# A nanobody against a Roizmanbacteria AB hydrolase-1 domain protein

The binder covers a largely hydrophobic surface made of a strand, its flanking loops and nearby helices, with acidic side chains along one edge. The target is an AB hydrolase-1 domain-containing protein from Candidatus Roizmanbacteria, and the sequence may be one domain of it. All structures and changes in binding here come from computation, not measurement.

Target: MDIKFKEVNGVKIAYKDVGNGQPLFCLPPYPSSSTAFVPCIKYSIRRKAKIRFIALDLPGFGGYSSLPKDNFTLEEFIKTIEDFILSFKF

Starting nanobody: EVQLLESGGGLVQAGDSLRLSCAASGRTSSIYLMGWFRQAPGKEREFVAAIFWRTGRAYYADSVKGRFTISRDNAKNTVYLQMNSLKPEDTAIYYCAALVDFMVFSIWRALSYDYWGQGTQVTVSS

The two are predicted to dock like this:
Amino acid sequence: MDIKFKEVNGVKIAYKDVGNGQPLFCLPPYPSSSTAFVPCIKYSIRRKAKIRFIALDLPGFGGYSSLPKDNFTLEEFIKTIEDFILSFKF
Amino acid sequence: EVQLLESGGGLVQAGDSLRLSCAASGRTSSIYLMGWFRQAPGKEREFVAAIFWRTGRAYYADSVKGRFTISRDNAKNTVYLQMNSLKPEDTAIYYCAALVDFMVFSIWRALSYDYWGQGTQVTVSS
């Protein structure tokens, strides 16, 4: 599965964007990564589901999403995830 | 568990404004998104607007952008839908919904929302 990147508020967010159809956001629980969703995504694609999975690595997790600075606050973390979600036009 | 109670519906004329309220109670700290949906007779529930509970960031259906505003009052655990420039096609039962389980979700799909109010009727006459 290809890894894609999107910059949001100076944060480089790694994500997977796989499938066609209704978009679903997949937010891995701390401390896991978007890789946790890969089995579900593969099953859905085999079943030819009309679902587009957008599975992100949270800022600073998953090995590919960055932290832009040393003092990244909880509020900045939450807002960045929301801005990532809102950056998609459906 | 979250309980939702809508209010503020009524009969208005085209061009009028109306403000809906949705009071949340119970485990409200678990809410991720609050949304408004509407359902006209014989149609499926349709997304109207959503707001991130913690930050107040909002998302709107194209059909209501510029006319409707979703907002929240943290002290009252209440979400509002200000509806301006109402049209007959806005006639529907308006439902408030809460999204708690945010591991896998869609902002605009009713199936992603875990708790629902009973609805409030909005009727816009021409």

Numbering runs sequentially along each chain, without an antibody scheme. At the start, CDR3 lies along the target strand, with the backbones of binder M103 and F105 hydrogen-bonded to those of target L27 and F25. CDR2 meets the helix carrying target E82, D83, I85 and L86. Every replacement is in the binder and is judged against the parent sequence, meaning the best design so far.

## Trial 1: Y59D + F102Y + F105L

Taken as a set, Y59D + F102Y + F105L appears in the prediction to disfavor binding strongly, and is dropped. In CDR3, L105 keeps the backbone bond to target F25 but loses the ring's packing against target L27, which position 102 still only grazes. Binder V104 also loses target C26 and F37. In CDR2, D59 puts a charge against hydrophobic target L86. Thinner packing and the misplaced charge could both contribute.

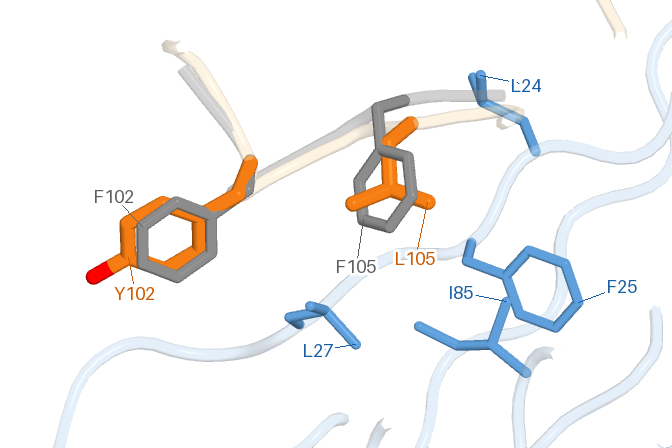
F105L and F102Y near target L24, F25, L27 and I85, with old side chains gray, new ones orange and target residues blue. Here and below, any dashes link polar atoms that lie close in one sampled model; the text counts only contacts that most of the models share.

## Trial 2: F52N + R54S + M103F

The thing to know about F52N + R54S + M103F is that it greatly weakens the predicted interaction, so the parent sequence stays. No reliable pose emerges. In the parent, F52 covers target E82, I85 and L86, R54 rests on target I78, and M103 fits against target P29 and F37. Smaller polar residues may strip CDR2 of packing, or a rigid ring may not fit at 103.

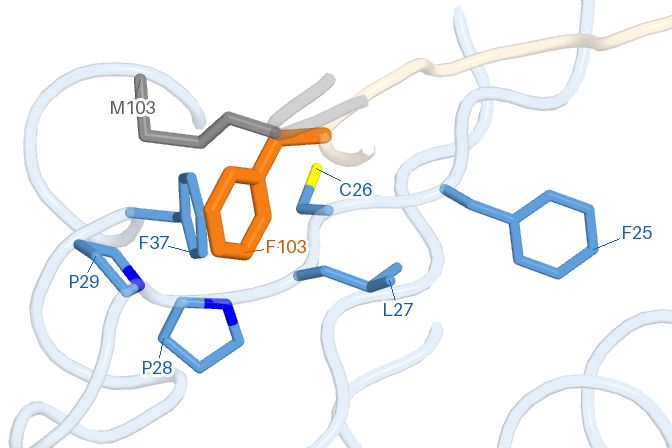
M103F laid onto the earlier design's pose, near target L27, P29 and F37.

## Trial 3: S106Y

For the binder carrying S106Y, predicted association is heavily disfavored relative to the parent sequence, and the replacement is not kept. The small CDR3 serine only brushes target P23 and L24. The tyrosine variant has no dependable pose, so the contacts do not explain the loss.

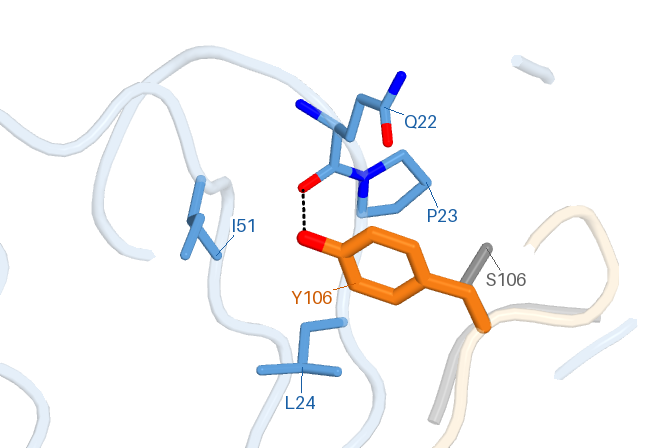
S106Y near target Q22, P23, L24 and I51.

## Trial 4: V104M + I107M

It seems that V104M + I107M, placed in the parent sequence, is favorable to predicted binding, and both carry forward. M104 keeps valine's contacts with target L24, C26 and F37 and also reaches target F53, while M107 loosens contact with target I85. Binder R57 gains a salt bridge to target E82, and binder W108 meets target F25. A longer, flexible side chain plausibly fills the hollow around 104 better, although the pair is not separated.

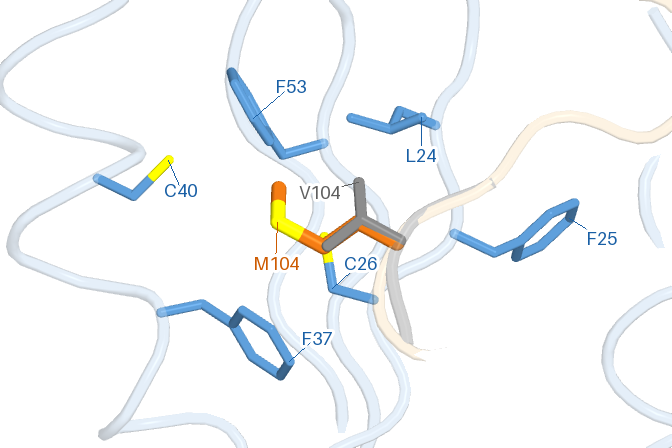
V104M among target L24, C26, F37 and F53.

## Trial 5: W53V + G56D + M104E

The W53V + G56D + M104E variant is predicted to bind far more weakly than the parent sequence and is discarded, with no trustworthy pose. Glutamate at 104 would put a charge among nonpolar target L24, C26, F37 and F53, a likely penalty. Binder W53 and G56 make no consistent target contact, but replacing them could disturb the shape of CDR2.

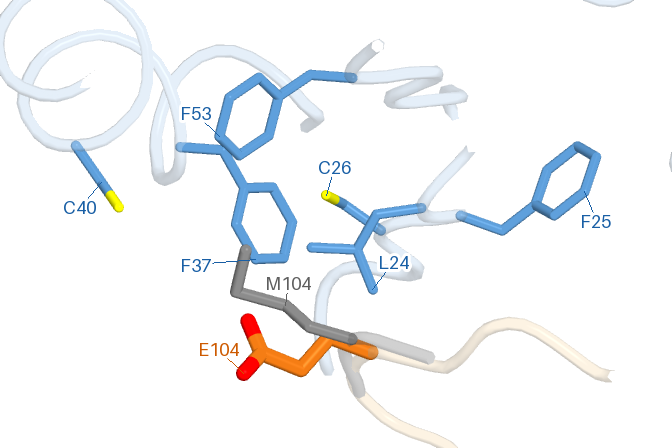
M104E among target L24, C26, F37 and F53.

## Trial 6: S106N + M107I + R109L

The S106N + M107I + R109L variant may well bind less tightly than the parent sequence, by prediction, and is set aside. Like serine, N106 hydrogen-bonds to the backbone of target P23, and it adds packing there. Position 107 trades a faint touch on target I85 for one on L86. L109 gives up arginine's contact with target Q22, and binder W108 loses target P23. These losses may outweigh the gain at 106.

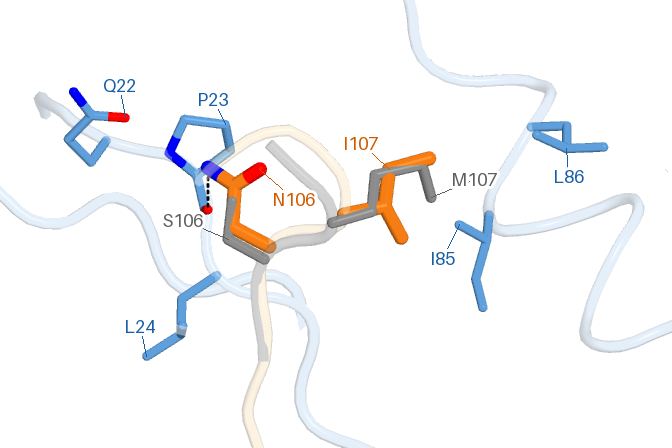
S106N and M107I near target Q22, P23, I85 and L86.

## Trial 7: A58I + Y59L + W108V

Taken together, A58I + Y59L + W108V appears to favor binding in the model, and all three enter the parent sequence. L59 extends from target L86 to F90, while I58, like alanine, only skims L86. V108 keeps target F90 and exchanges target P23 and F25 for Q22. Binder M107 now lies against target I85, L86 and F90.

The smaller side chains at 59 and 108 may let this hydrophobic cluster close up. The predicted gain comes even though binder R57 loses its bridge to target E82 and M104 loses target L24.

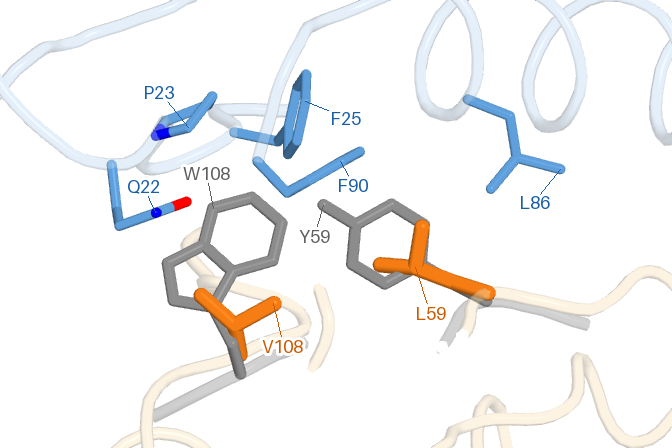
W108V and Y59L near target Q22, P23, F25, L86 and F90.

## Trial 8: R57K

The thing to know about R57K is that it leaves the predicted interaction about where it was, so arginine stays. Lysine preserves the salt bridge to target D83 and the packing on target L86, and also lies against target K79 and E82. Either long, positive side chain seems to suit this acidic edge.

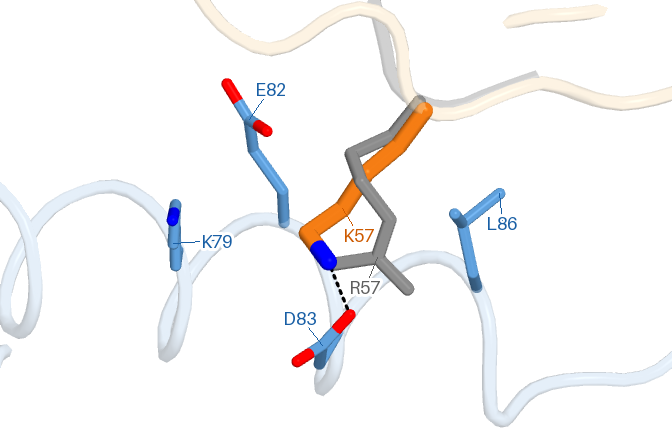
R57K beside target K79, E82, D83 and L86.

## Trial 9: R54L + F102R

For the binder carrying R54L + F102R, predicted association is on par with the parent sequence, which is retained. R54 in this parent forms a salt bridge with target E75 and packs against target I78. Leucine loses the bridge and scarcely reaches I78. R102 grazes target L27, as phenylalanine does. Both positions look peripheral, unless opposing effects cancel.

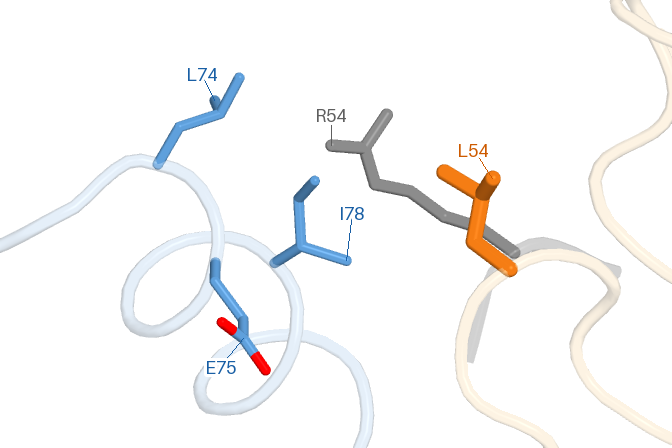
R54L beside target L74, E75 and I78.

## Trial 10: Y32R + F52M + R54P

Placed in the parent sequence, Y32R + F52M + R54P seems highly unfavorable to predicted binding and is rejected. In CDR1, R32 loses tyrosine's light contacts with target L27, I81, E82 and I85. M52 still covers target E82, I85 and L86, P54 leaves target E75 and I78, and binder F102 gains packing on target L27.

Trial 9 tolerates much the same contact loss at 54. Proline's backbone constraint, the charge at 32 or the missing ring at 52 are therefore likelier causes.

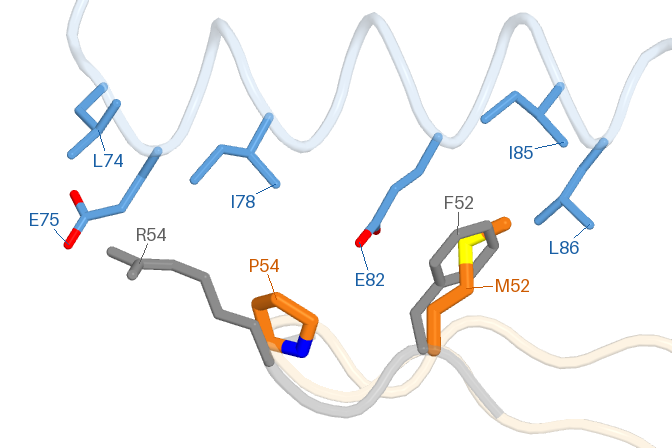
F52M and R54P near target E75, I78, E82, I85 and L86.

## Trial 11: S106Y

Here the S106Y variant is predicted to bind more strongly than the parent sequence, and it becomes the new parent. Serine's hydrogen bond to the backbone of target P23 gives way to ring packing across target Q22, P23 and L24. Binder M104 also regains target L24.

The same replacement fares very poorly in trial 3, before the changes at 58, 59, 104, 107 and 108. Removing bulky W108 may make room for the ring, though no variant tests that alone.

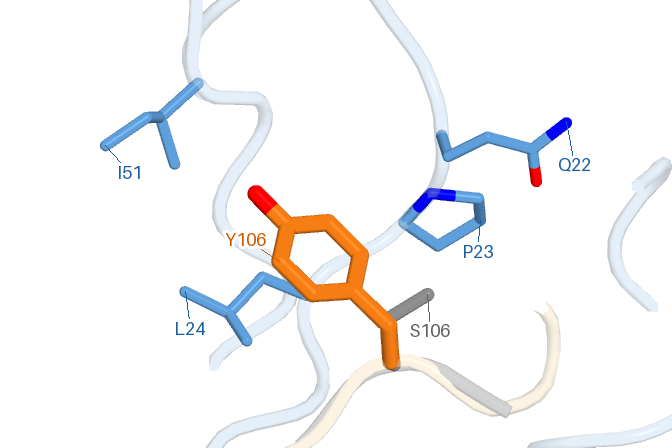
S106Y beside target Q22, P23, L24 and I51.

## Trial 12: R54K + F102D + M104V

The R54K + F102D + M104V variant may well bind much less tightly than the parent sequence, according to the model, and is not adopted. It has no credible pose. Valine would probably lose methionine's reach to target F53, and D102 would bring a negative charge near target L27. R54K, next to target I78, is conservative. Since the starting design docks with V104, that reversion need not be the whole cause.

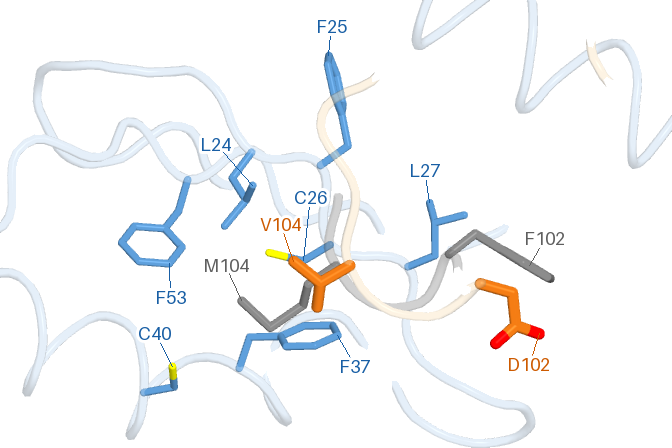
M104V and F102D near target L24, C26, L27, F37 and F53.

## Trial 13: Y106L

Taken on its own, Y106L appears to disfavor predicted binding sharply, so tyrosine remains. Leucine still meets target Q22 and L24 but no longer packs against target P23. Aromatic rings often stack well on proline, which suggests that shape matters here beyond hydrophobicity, although the loss is large for so modest a contact change.

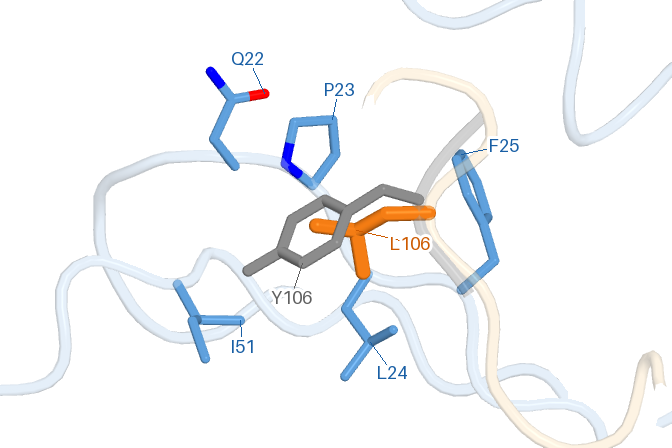
Y106L near target Q22, P23 and L24.

## Trial 14: I58K

The thing to know about I58K is that it leaves the modelled interaction essentially alone, and the parent keeps isoleucine. Both side chains make only marginal contact with target L86, while binder M107 shifts from target L86 to F25. Tolerance of a charge suggests that 58 is exposed and contributes little to the gain in trial 7.

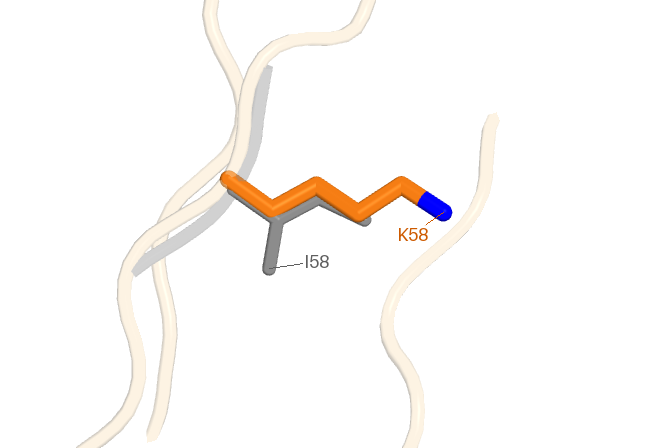
I58K, with no target residue close enough to be drawn.

## Trial 15: Y32D + Y106R

For the binder carrying Y32D + Y106R, computed association is strongly disfavored relative to the parent sequence, which stands. The binder adopts a different pose, in which neither new residue holds a contact. Y106's packing on target Q22, P23 and L24 disappears, as do Y32's light touches around target L27 and I85. Charges probably substitute poorly for rings on these mostly nonpolar patches, but either replacement could be responsible.

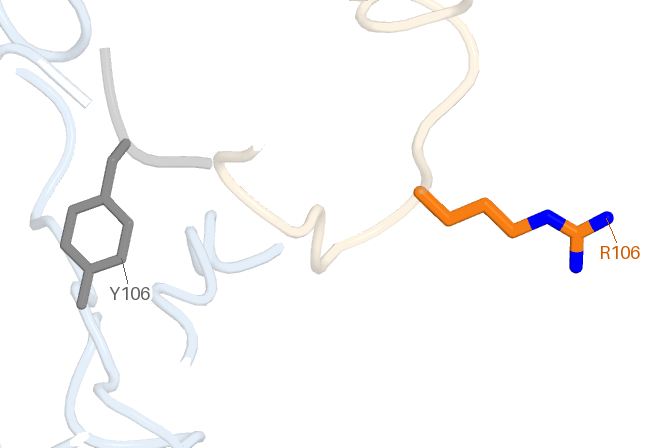
Y106R, with the old binder laid onto the new pose and no target residue close enough to be drawn.

## Trial 16: Y106G + M107Y

It seems that Y106G + M107Y is unfavorable to predicted binding, and neither is kept. G106 barely reaches target P23 and L24. Y107 packs against target F25, I85 and F90, where methionine meets L86 and F90. Binder L59 and V108 both lose target F90, and V108 also loses Q22. Binder R57 regains its bridge to target E82, but binder K65 approaches the like charge of target K89.

The setback is smaller than with Y106L, perhaps because Y107 supplies some compensating packing.

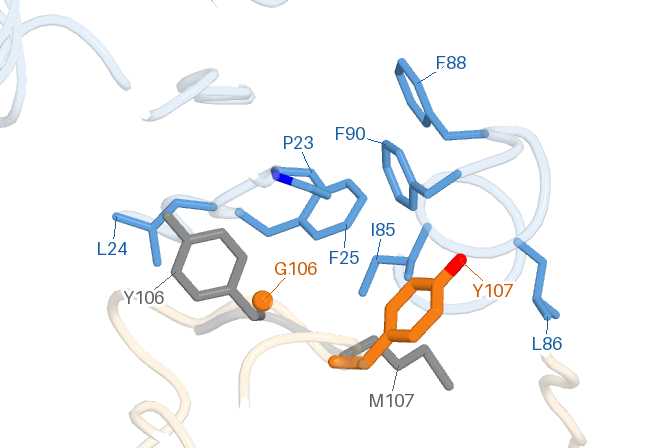
M107Y and Y106G near target P23, L24, F25, I85, L86 and F90.

## Trial 17: I58R + F105L

The I58R + F105L variant is predicted to bind far more weakly than the parent sequence and is dropped, without a reliable pose. Position 58, at the fringe of target L86, accepts a positive charge in trial 14. Suspicion therefore falls on removing the F105 ring from target F25 and L27. This agrees with trial 1, although F105L is never tested alone.

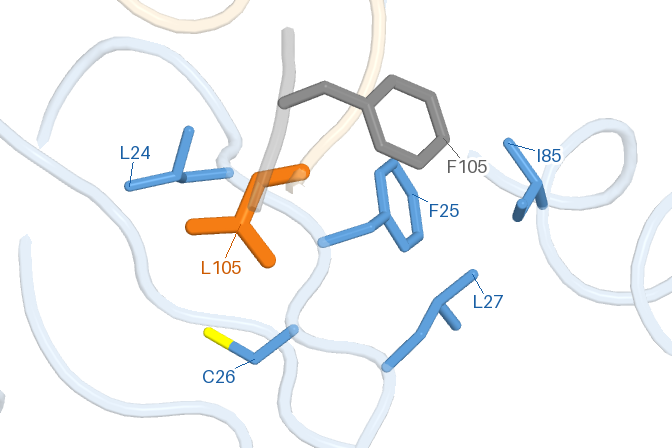
F105L near target F25, L27 and I85.

## Trial 18: F105P

Taken alone, the F105P variant may well bind far less tightly than the parent sequence, by prediction, so phenylalanine stays. No convincing pose is found. Proline removes the ring that packs against target F25 and L27. It also lacks a backbone NH and restricts the chain, which probably disrupts the pairing with target F25.

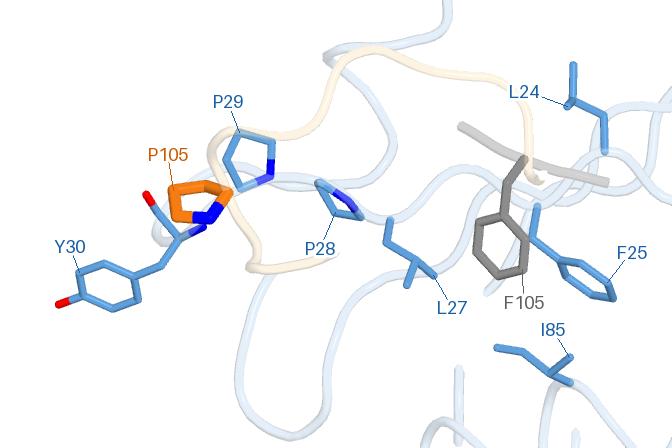
F105P laid onto the earlier design's pose, near target L24, F25 and L27.

## The best design

The best design is the variant from trial 11, which carries A58I + Y59L + V104M + S106Y + I107M + W108V. Its predicted binding is far better than that of the starting design, and its interface is modelled with confidence.

Final nanobody: EVQLLESGGGLVQAGDSLRLSCAASGRTSSIYLMGWFRQAPGKEREFVAAIFWRTGRILYADSVKGRFTISRDNAKNTVYLQMNSLKPEDTAIYYCAALVDFMMFYMVRALSYDYWGQGTQVTVSS

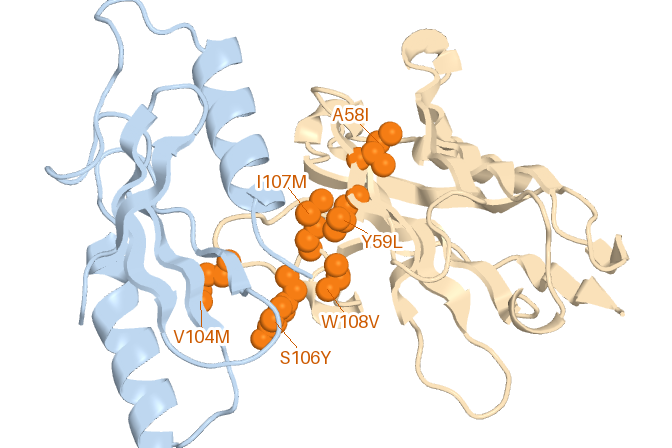
The final complex, with the target pale blue, the binder pale orange and side chains that differ from the start as orange spheres.

## What this target wants

The predictions favor a hydrophobic CDR3 paired with the target strand through the backbones of binder M103 and F105. They favor phenylalanine at 105 against target F25 and L27, and a long nonpolar side chain at 104 reaching target F37 and F53. Tyrosine at 106 suits target Q22, P23 and L24, but its benefit depends on the rest of the binder. Binder L59, M107 and V108 form a favored aliphatic group around target L86 and F90.

On the target helix, the best design keeps binder F52 against E82, I85 and L86, and binder T55 hydrogen-bonded to E82. Arginine or lysine at binder 57 can pair with target D83. Binder 54, 58 and 102 tolerate some changes.

The predictions argue most directly against proline at 105 and leucine at 106. From combined replacements, they also caution against leucine at 105, proline at 54, and charges at 32, 59, 104 or 106.